Client: The target is a tail protein from a Gammaproteobacteria bacterium: MTGPNLVVRGWPYVHVTADTQVKASKGILHSVVLNGLTTAGDLTIYDSLTEGAPVIAVLHLDVTTSISVQPVTFIYDCQFNTGLYAGFDNTLAADLTFMVG

The starting antibody Fv is: VH: EVQLQESGPSLVKPSQTLSLTCSVTGDSVTSKSWSWIRKFPGNKLEYMGYIDSLGETIYHPSLKSRISITRDTSKNQYYLQLNSVTTEDTATYYCASYRLYVWGAGTTVTVSS VL: DIVLTQSPATLSVTPGDSVSLSCRASQSVYDLLHWYQQKSHESPRLLIKYASRSVSGIPSRFSGSGSGTDFTLSINSVETEDFGMYFCQQSNSDLKTFGGGTKLEIK

In silico complex, binder last:
């Protein structure tokens, strides 16, 4: 073996701006990128096809206390067993990209 | 803004079926998951179950043989049906969003002869 | 089944007092524990979400703390409109459960 081996690949992505079934089967959640936040609120990430338990994470997104630089990346590197669903609370207006495979 | 309003009878006889309606405004009944909760005399709250955006249901195990939660997308409503009621089902019934952030005003149902 | 035990069952206080209400879970619910107020003839009102997070429109005298199995709701300088029932609720499972409640009443 000589020289470096360079393998370049990216994660599949889903652009998310509202309640979204990100994936309808099991997989891996690599990361979530917050591209922009218009109105503060909570984003809930479910291991589910719909709004339902179990919850992977609740992201409390707030420009004044939590998010001061955009874009912001949240790394998970976790598996999910049923599906992946992104739920927006009533106040949240955000632009996100999910990297999932 | 999401708003929820319960409607139905205030008096039901033992062994009959209790049927309640929740009218949803400000969101689609098919876009979210929706719950039924009841509060007994003595201030004990019981989560009865929910219907999800795909129409699938989850019920409290103690009610599973008697409960049905359904929806009507054209009327933007969802429903509670509780069979074979007894006086122990006397309670105030609430509809609520899945996270329980939004509640209806509640409707008191008395089960008596 | 996740059992939530609230104490005390009744708390009698004078307006201006500061009080703490307890909720203990039978197993860890992480921070997925929420507090509600219910006054006579009203539906429950969310006060605190995720153990300690504020809710828009709720007075700052309400605060929450704890994680895992032990949770506290604090009311700094109780006001006359605060009397009523207080419930904790967990969302760690689809079949949500509530505590038995604490009645806050005027002494």
């Amino acid at each position: 073996m000589t020289g470096p081996n360079l393998v370049v690949r990216g994660w599949p992505y889903v652009h998310v701006t509202a309640d979204t079934q990100v994936k309808a089967s099991k997989g891996i959640l690599h990361s979530v990128v917050l591209n922009g936040l218009t109105t503060a609120g909570d984003l809930t990430i479910y291991d589910s096809l719909t709004e339902g338990a179990p919850v992977i994470a609740v992201l409390h997104l707030d420009v004044t206390t939590s998010i001061s630089v955009q874009p912001v990346t949240f790394i998970y590197d976790c598996q999910f067993n049923t599906g992946l669903y992104a739920g927006f609370d009533n106040t949240l207006a955000a632009d996100l990209t999910f990297m999932v495979g | 803004e999401v708003q929820l309003q319960e409607s139905g009878p205030s008096l039901v006889k033992p062994s009959q079926t209790l049927s309640l309606t929740c009218s949803v405004t400000g969101d689609s009944v098919t876009s979210k998951s929706w719950s039924w909760i009841r509060k007994f005399p003595g201030n004990k709250l019981e989560y009865m179950g929910y219907i999800d955006s795909l129409g699938e249901t989850i019920y409290h195990p103690s009610l599973k043989s008697r409960i049905s939660i359904t929806r009507d997308t054209s009327k933007n409503q969802y429903y509670l049906q509780l069979n074979s009621v007894t006086t122990e089902d006397t309670a105030t019934y609430y509809c609520a969003s899945y996270r329980l952030y939004v509640w209806g005003a509640g409707t008191t149902v008395t089960v008596s002869s | 089944d996740i059992v939530l035990t609230q104490s005390p069952a009744t708390l009698s206080v004078t307006p201006g007092d500061s009080v703490s209400l307890s909720c203990r879970a039978s197993q860890s619910v992480y921070d997925l524990l929420h507090w509600y107020q219910q006054k006579s003839h009203e539906s429950p009102r969310l006060l605190i979400k995720y153990a300690s997070r504020s809710v828009s429109g709720i007075p700052s005298r309400f605060s929450g703390s704890g994680s895992g199995t032990d949770f506290t709701l604090s009311i700094n300088s109780v006001e006359t409109e605060d009397f009523g029932m207080y419930f904790c609720q967990q969302s760690n499972s689809d079949l949500k459960t509530f505590g038995g409640g604490t009645k806050l009443e005027i002494k």

Consultant: All structures and outcomes here are computed predictions, untested by experiment.

Client: Numbering each chain sequentially, HC Ser31 grazes target Asp19 and Tyr85, HC Tyr50 grazes target Glu51 and Gly52, and LC Tyr50 packs against target Val58 and His60. Does HC Ser31Gly/Tyr50Trp with LC Tyr50Phe bind more tightly than the starting template?

Consultant: No, less tightly, by prediction. HC Gly31 loses contact, HC Trp50 packs against target Glu51 and Gly52, and LC Phe50 against target Asp42 and Val58. HC Ser33 loses its hydrogen bonds to target Glu51, which may explain the decline, though no single mutation can be blamed.

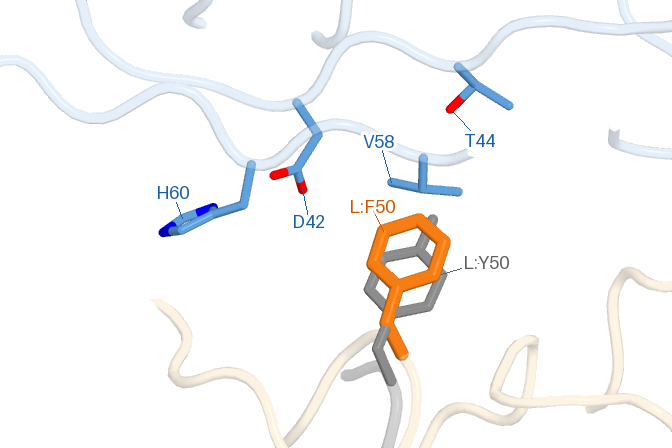
LC Tyr50Phe near target Asp42, Val58 and His60, with the old side chain gray, the new orange and target residues blue. Here and below, any dashes link polar atoms that lie close in one sampled model; some don't hold up in repeat predictions, and the text doesn't count them.

Client: What would you expect from LC Tyr50His alone, at that contact with target Val58 and His60?

Consultant: Expect roughly unchanged binding. Histidine keeps both contacts, so its smaller ring seems sufficient. LC Arg53 gains a salt bridge to target Asp42, while HC Arg99 loses a hydrogen bond to target Tyr46. The template stays.

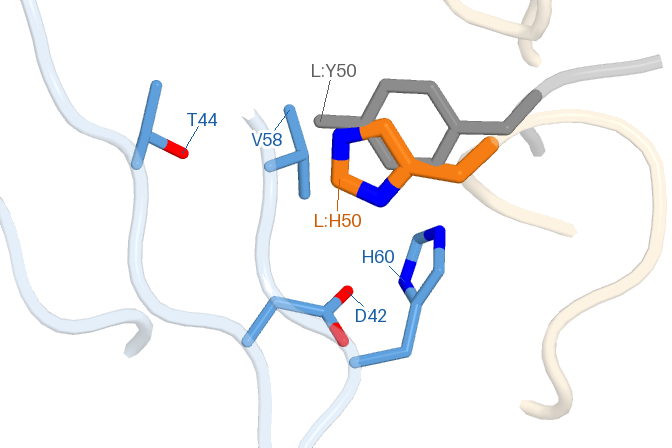
LC Tyr50His near target Asp42, Val58 and His60.

Client: HC Ser53 skims target Thr50, while HC Tyr98, in CDR-H3, packs against target Glu51 and Gly52 and hydrogen-bonds to the Ala53 backbone. Does HC Ser53Leu/Tyr98Val with LC Tyr50Thr bind more tightly?

Consultant: No, predicted binding is far weaker, with no reliable placement on the target. Removing two contacting rings is a plausible cause.

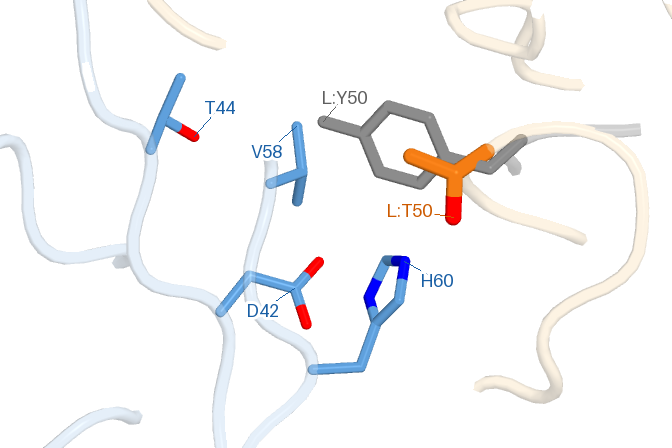
LC Tyr50Thr near target Asp42, Val58 and His60.

Client: If HC Tyr50Trp/Tyr98Ser with LC Tyr50Thr were adopted, replacing all three of those tyrosines, would it be worth keeping?

Consultant: No, predicted binding declines sharply and the docking is uncertain. The added tryptophan apparently cannot compensate for two small polar replacements.

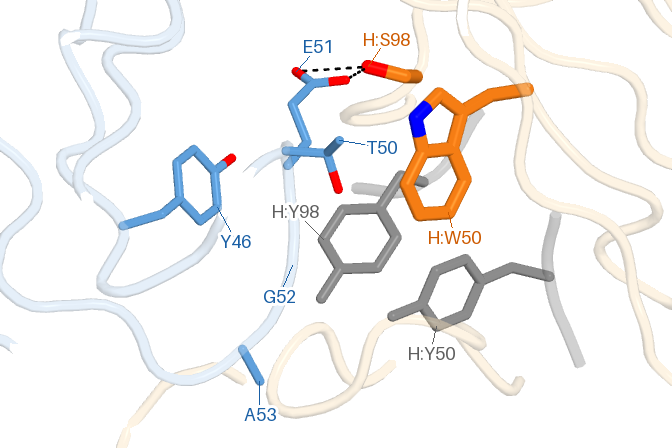
HC Tyr98Ser/Tyr50Trp near target Tyr46 and Thr50 through Ala53.

Client: LC Arg53, in CDR-L2, hydrogen-bonds to target His60 and packs against it. Is LC Arg53Phe a stronger binder?

Consultant: Yes, stronger in the prediction, and it becomes the template. Phenylalanine keeps the packing without the hydrogen bond, suggesting that a rigid, neutral ring suits this histidine better than a flexible, charged chain.

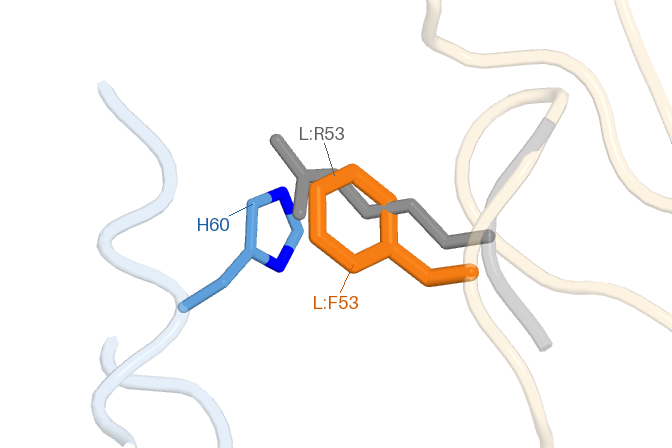
LC Arg53Phe beside target His60.

Client: HC Lys32, in CDR-H1, forms a salt bridge with target Asp19. Would you expect HC Lys32Arg to destabilise the complex?

Consultant: No, predicted stability stays about the same. Arginine makes the same bridge, so either positive group seems to serve. The template keeps lysine.

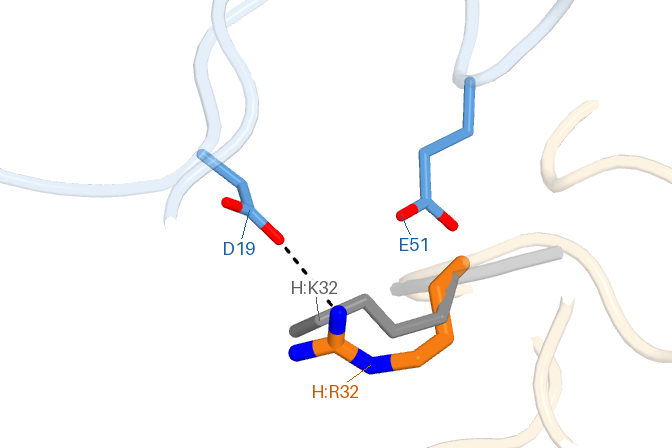
HC Lys32Arg near target Asp19 and Glu51.

Client: HC Ser31 lies lightly against target Asp19 and Tyr85, and LC Asn92 against target Ala53. HC Arg99 bridges to target Glu51, packs against Asp89, and hydrogen-bonds to Tyr46 and the Phe88 backbone. Does HC Ser31Arg/Arg99Lys with LC Asn92Tyr bind more tightly?

Consultant: Yes, more tightly as modelled, and all three enter the template. HC Arg31 adds a salt bridge to target Asp19. HC Lys99 bridges to target Asp89 and hydrogen-bonds to Thr44, while HC Lys32 picks up the target Phe88 backbone. LC Tyr92 remains marginal. Better pairing with the target's acidic loops may explain the gain, but no mutation is isolated.

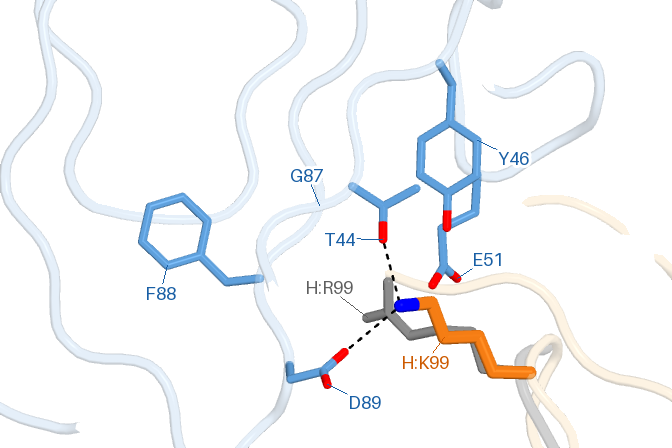
HC Arg99Lys near target Thr44, Tyr46, Glu51, Phe88 and Asp89.

Client: LC Asp94 packs against target Gly52 and Ala53 and hydrogen-bonds to the latter's backbone. What would you expect from LC Tyr50Asp/Asp94Glu with HC Ser53Arg, which also alters the contacts with target Val58, His60 and Thr50?

Consultant: Expect much weaker binding, with no dependable pose. LC Asp50 would remove a ring and put negative charge near target Asp42, though the other mutations may contribute.

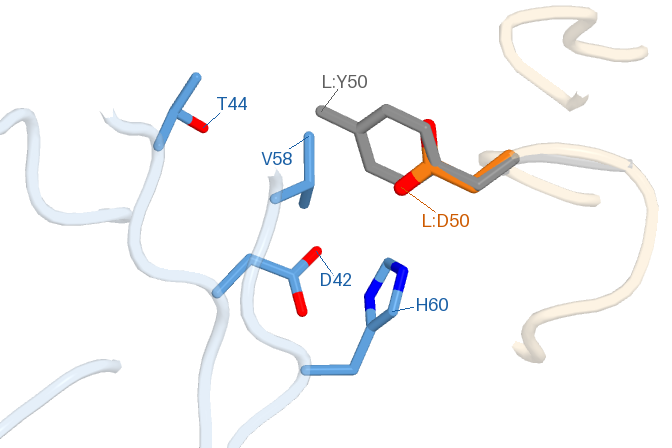
LC Tyr50Asp, overlaid on the template's pose, near target Asp42, Val58 and His60.

Client: HC Tyr98 now packs against target Tyr46, Glu51 and Gly52, still bonding to the Ala53 backbone. Does HC Tyr98Lys bind more tightly?

Consultant: No, binding is predicted to be far weaker, and no convincing complex emerges. Even with target Glu51 nearby, positive charge seems no substitute for tyrosine's ring and hydroxyl.

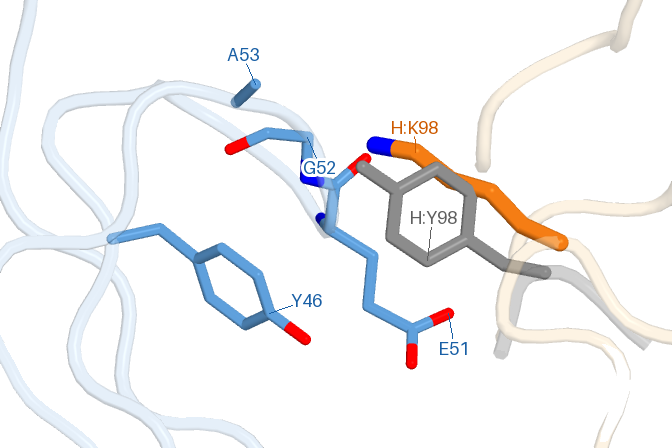
HC Tyr98Lys, overlaid on the template's pose, near target Tyr46 and Glu51 through Ala53.

Client: Would HC Tyr98Gly, at the same site, be worth keeping?

Consultant: No, computed binding declines. Glycine only brushes target Asn90, and the antibody shifts. HC Arg31 and Lys32 lose their bridges to target Asp19, with Arg31 instead contacting target Thr17, Ala18 and the Asp19 backbone. The tyrosine probably helps hold the whole pose.

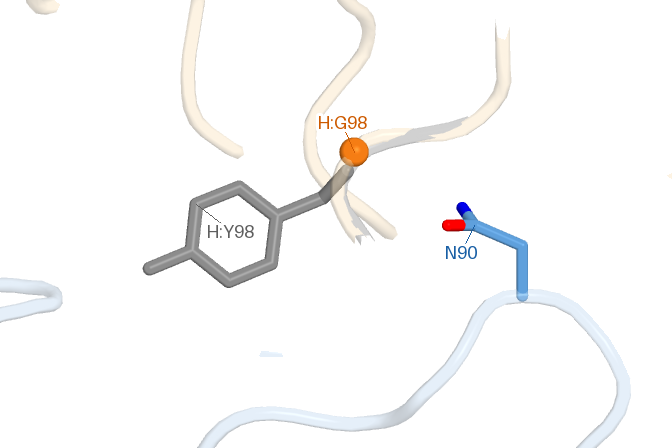
HC Tyr98Gly near target Asn90, with the template overlaid on the new pose.

Client: HC Ser33 hydrogen-bonds with target Glu51, using backbone atoms on both sides. Is HC Ser33Lys a stronger binder?

Consultant: No, far weaker by prediction, with no trustworthy docking. Backbone bonds need a close approach, which a long side chain probably obstructs.

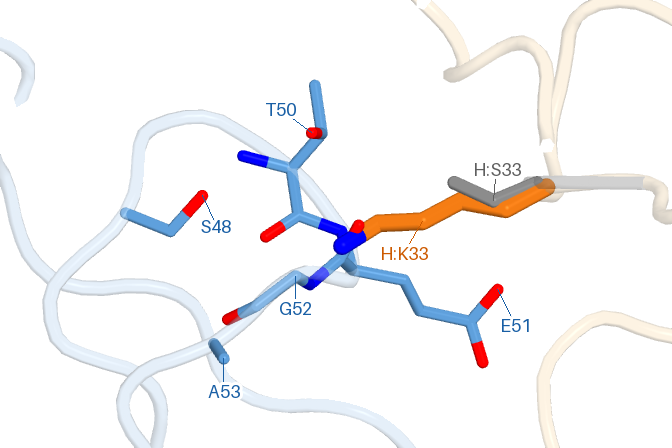
HC Ser33Lys, overlaid on the template's pose, near target Ser48 and Thr50 through Ala53.

Client: LC Phe53 rests against target His60. Would you expect LC Phe53Gly to destabilise the complex?

Consultant: Yes, the model indicates a less stable complex. Glycine makes no lasting contact, supporting the idea that this position contributes by covering the histidine.

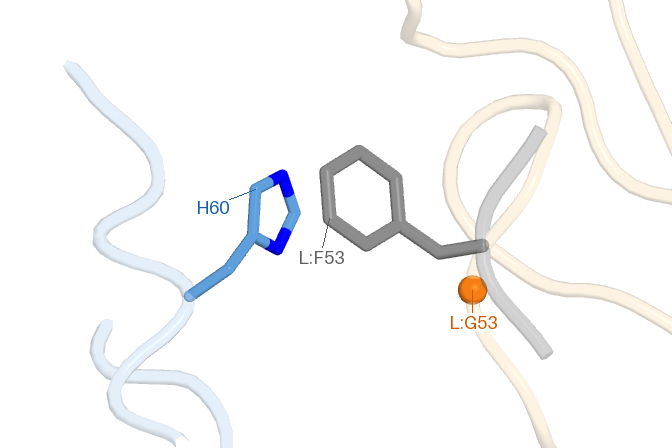
LC Phe53Gly beside target His60.

Client: Does HC Tyr98Val alone, against target Tyr46 and the loop from Glu51 to Ala53, bind more tightly than the template?

Consultant: No, much less tightly in the model. Valine packs only against target Glu51, and HC Arg31 and Lys32 again lose their bridges to target Asp19. A small hydrophobic group apparently cannot replace tyrosine's reach. The contacts don't explain why it fares worse than glycine.

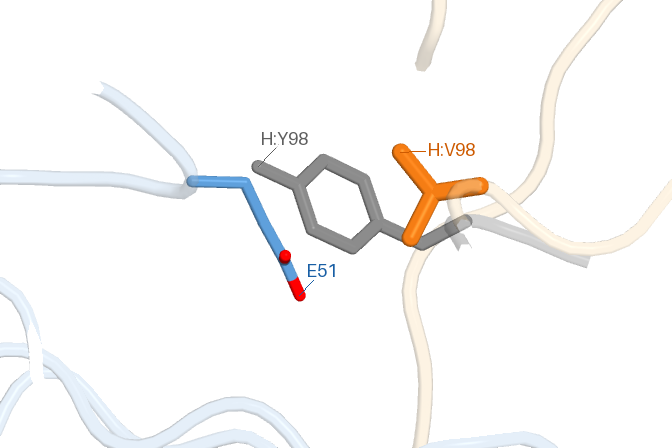
HC Tyr98Val near target Glu51, with the template overlaid on the new pose.

Client: What would you expect from HC Ser33Arg, where serine hydrogen-bonds with target Glu51?

Consultant: Expect far weaker binding, with the pose unresolved. As with lysine, crowding probably outweighs any attraction to the glutamate.

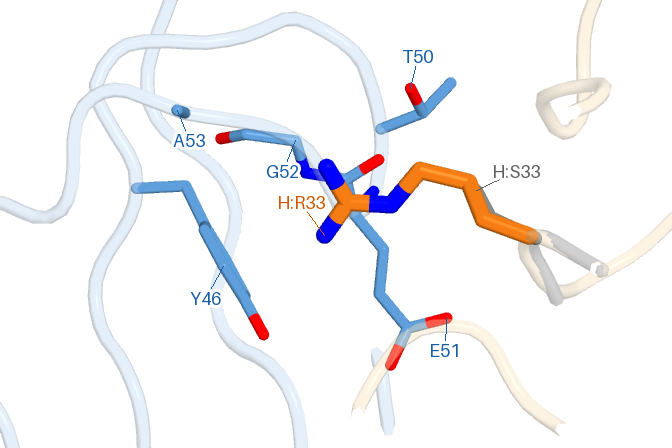
HC Ser33Arg, overlaid on the template's pose, near target Tyr46 and Thr50 through Ala53.

Client: HC Tyr50 and Tyr98 both meet target Glu51 and Gly52, and LC Tyr50 covers target Val58 and His60. Does HC Tyr50Asn/Tyr98Arg with LC Tyr50Phe bind more tightly?

Consultant: No, predicted binding is far weaker, without a credible pose. Losing HC Tyr98 may be enough, judging by its single replacements, but the effects here cannot be separated.

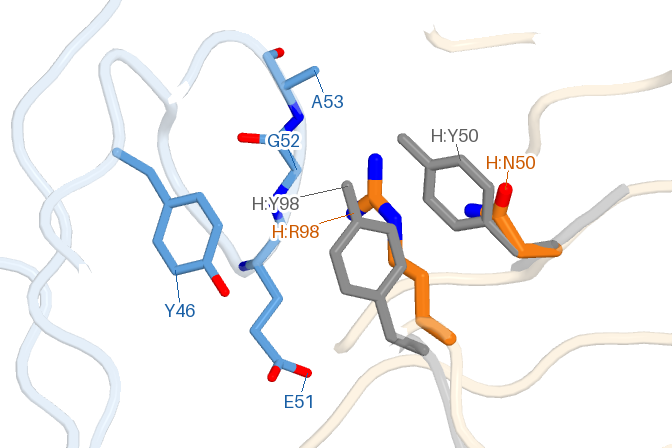
HC Tyr98Arg/Tyr50Asn, overlaid on the template's pose, near target Tyr46 and Glu51 through Ala53.

Client: Which design comes out best?

Consultant: The one carrying HC Ser31Arg/Arg99Lys and LC Arg53Phe/Asn92Tyr. It is predicted to bind far better than the start, with moderate confidence in its interface: VH: EVQLQESGPSLVKPSQTLSLTCSVTGDSVTRKSWSWIRKFPGNKLEYMGYIDSLGETIYHPSLKSRISITRDTSKNQYYLQLNSVTTEDTATYYCASYKLYVWGAGTTVTVSS VL: DIVLTQSPATLSVTPGDSVSLSCRASQSVYDLLHWYQQKSHESPRLLIKYASFSVSGIPSRFSGSGSGTDFTLSINSVETEDFGMYFCQQSYSDLKTFGGGTKLEIK

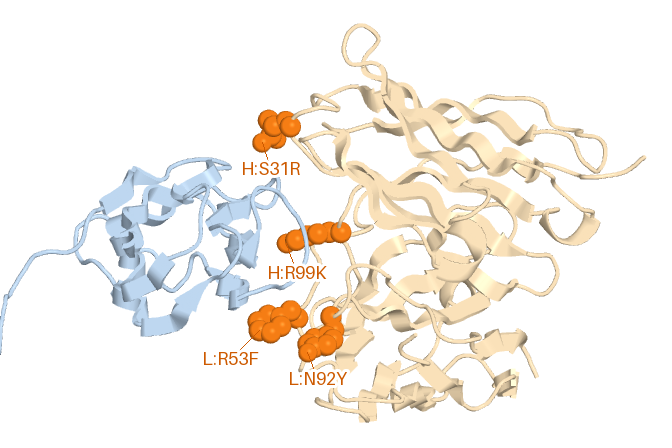
The whole final complex, target pale blue and binder pale orange, with side chains that differ from the start as orange spheres.

Client: What does this target want from a binder?

Consultant: The predictions favor a close fit around the target loop from Leu49 to Ala53, with tyrosine at HC 98 and a small serine at HC 33. HC Asp52 and Leu54 and LC Asp94 also line that loop, though their individual contributions are untested.

They favor rings against target His60: phenylalanine at LC 53, and tyrosine or histidine at LC 50, which also covers target Val58. Positive side chains meet the target's acids, with HC Arg31 and Lys32 at Asp19, HC Lys99 at Asp89, and LC Lys49 at Asp42.

They disfavor replacing HC Tyr98, putting long side chains at HC 33, or stripping LC 53 to glycine. A nearby target acid is not reason enough to add positive charge where the fit appears to depend on shape.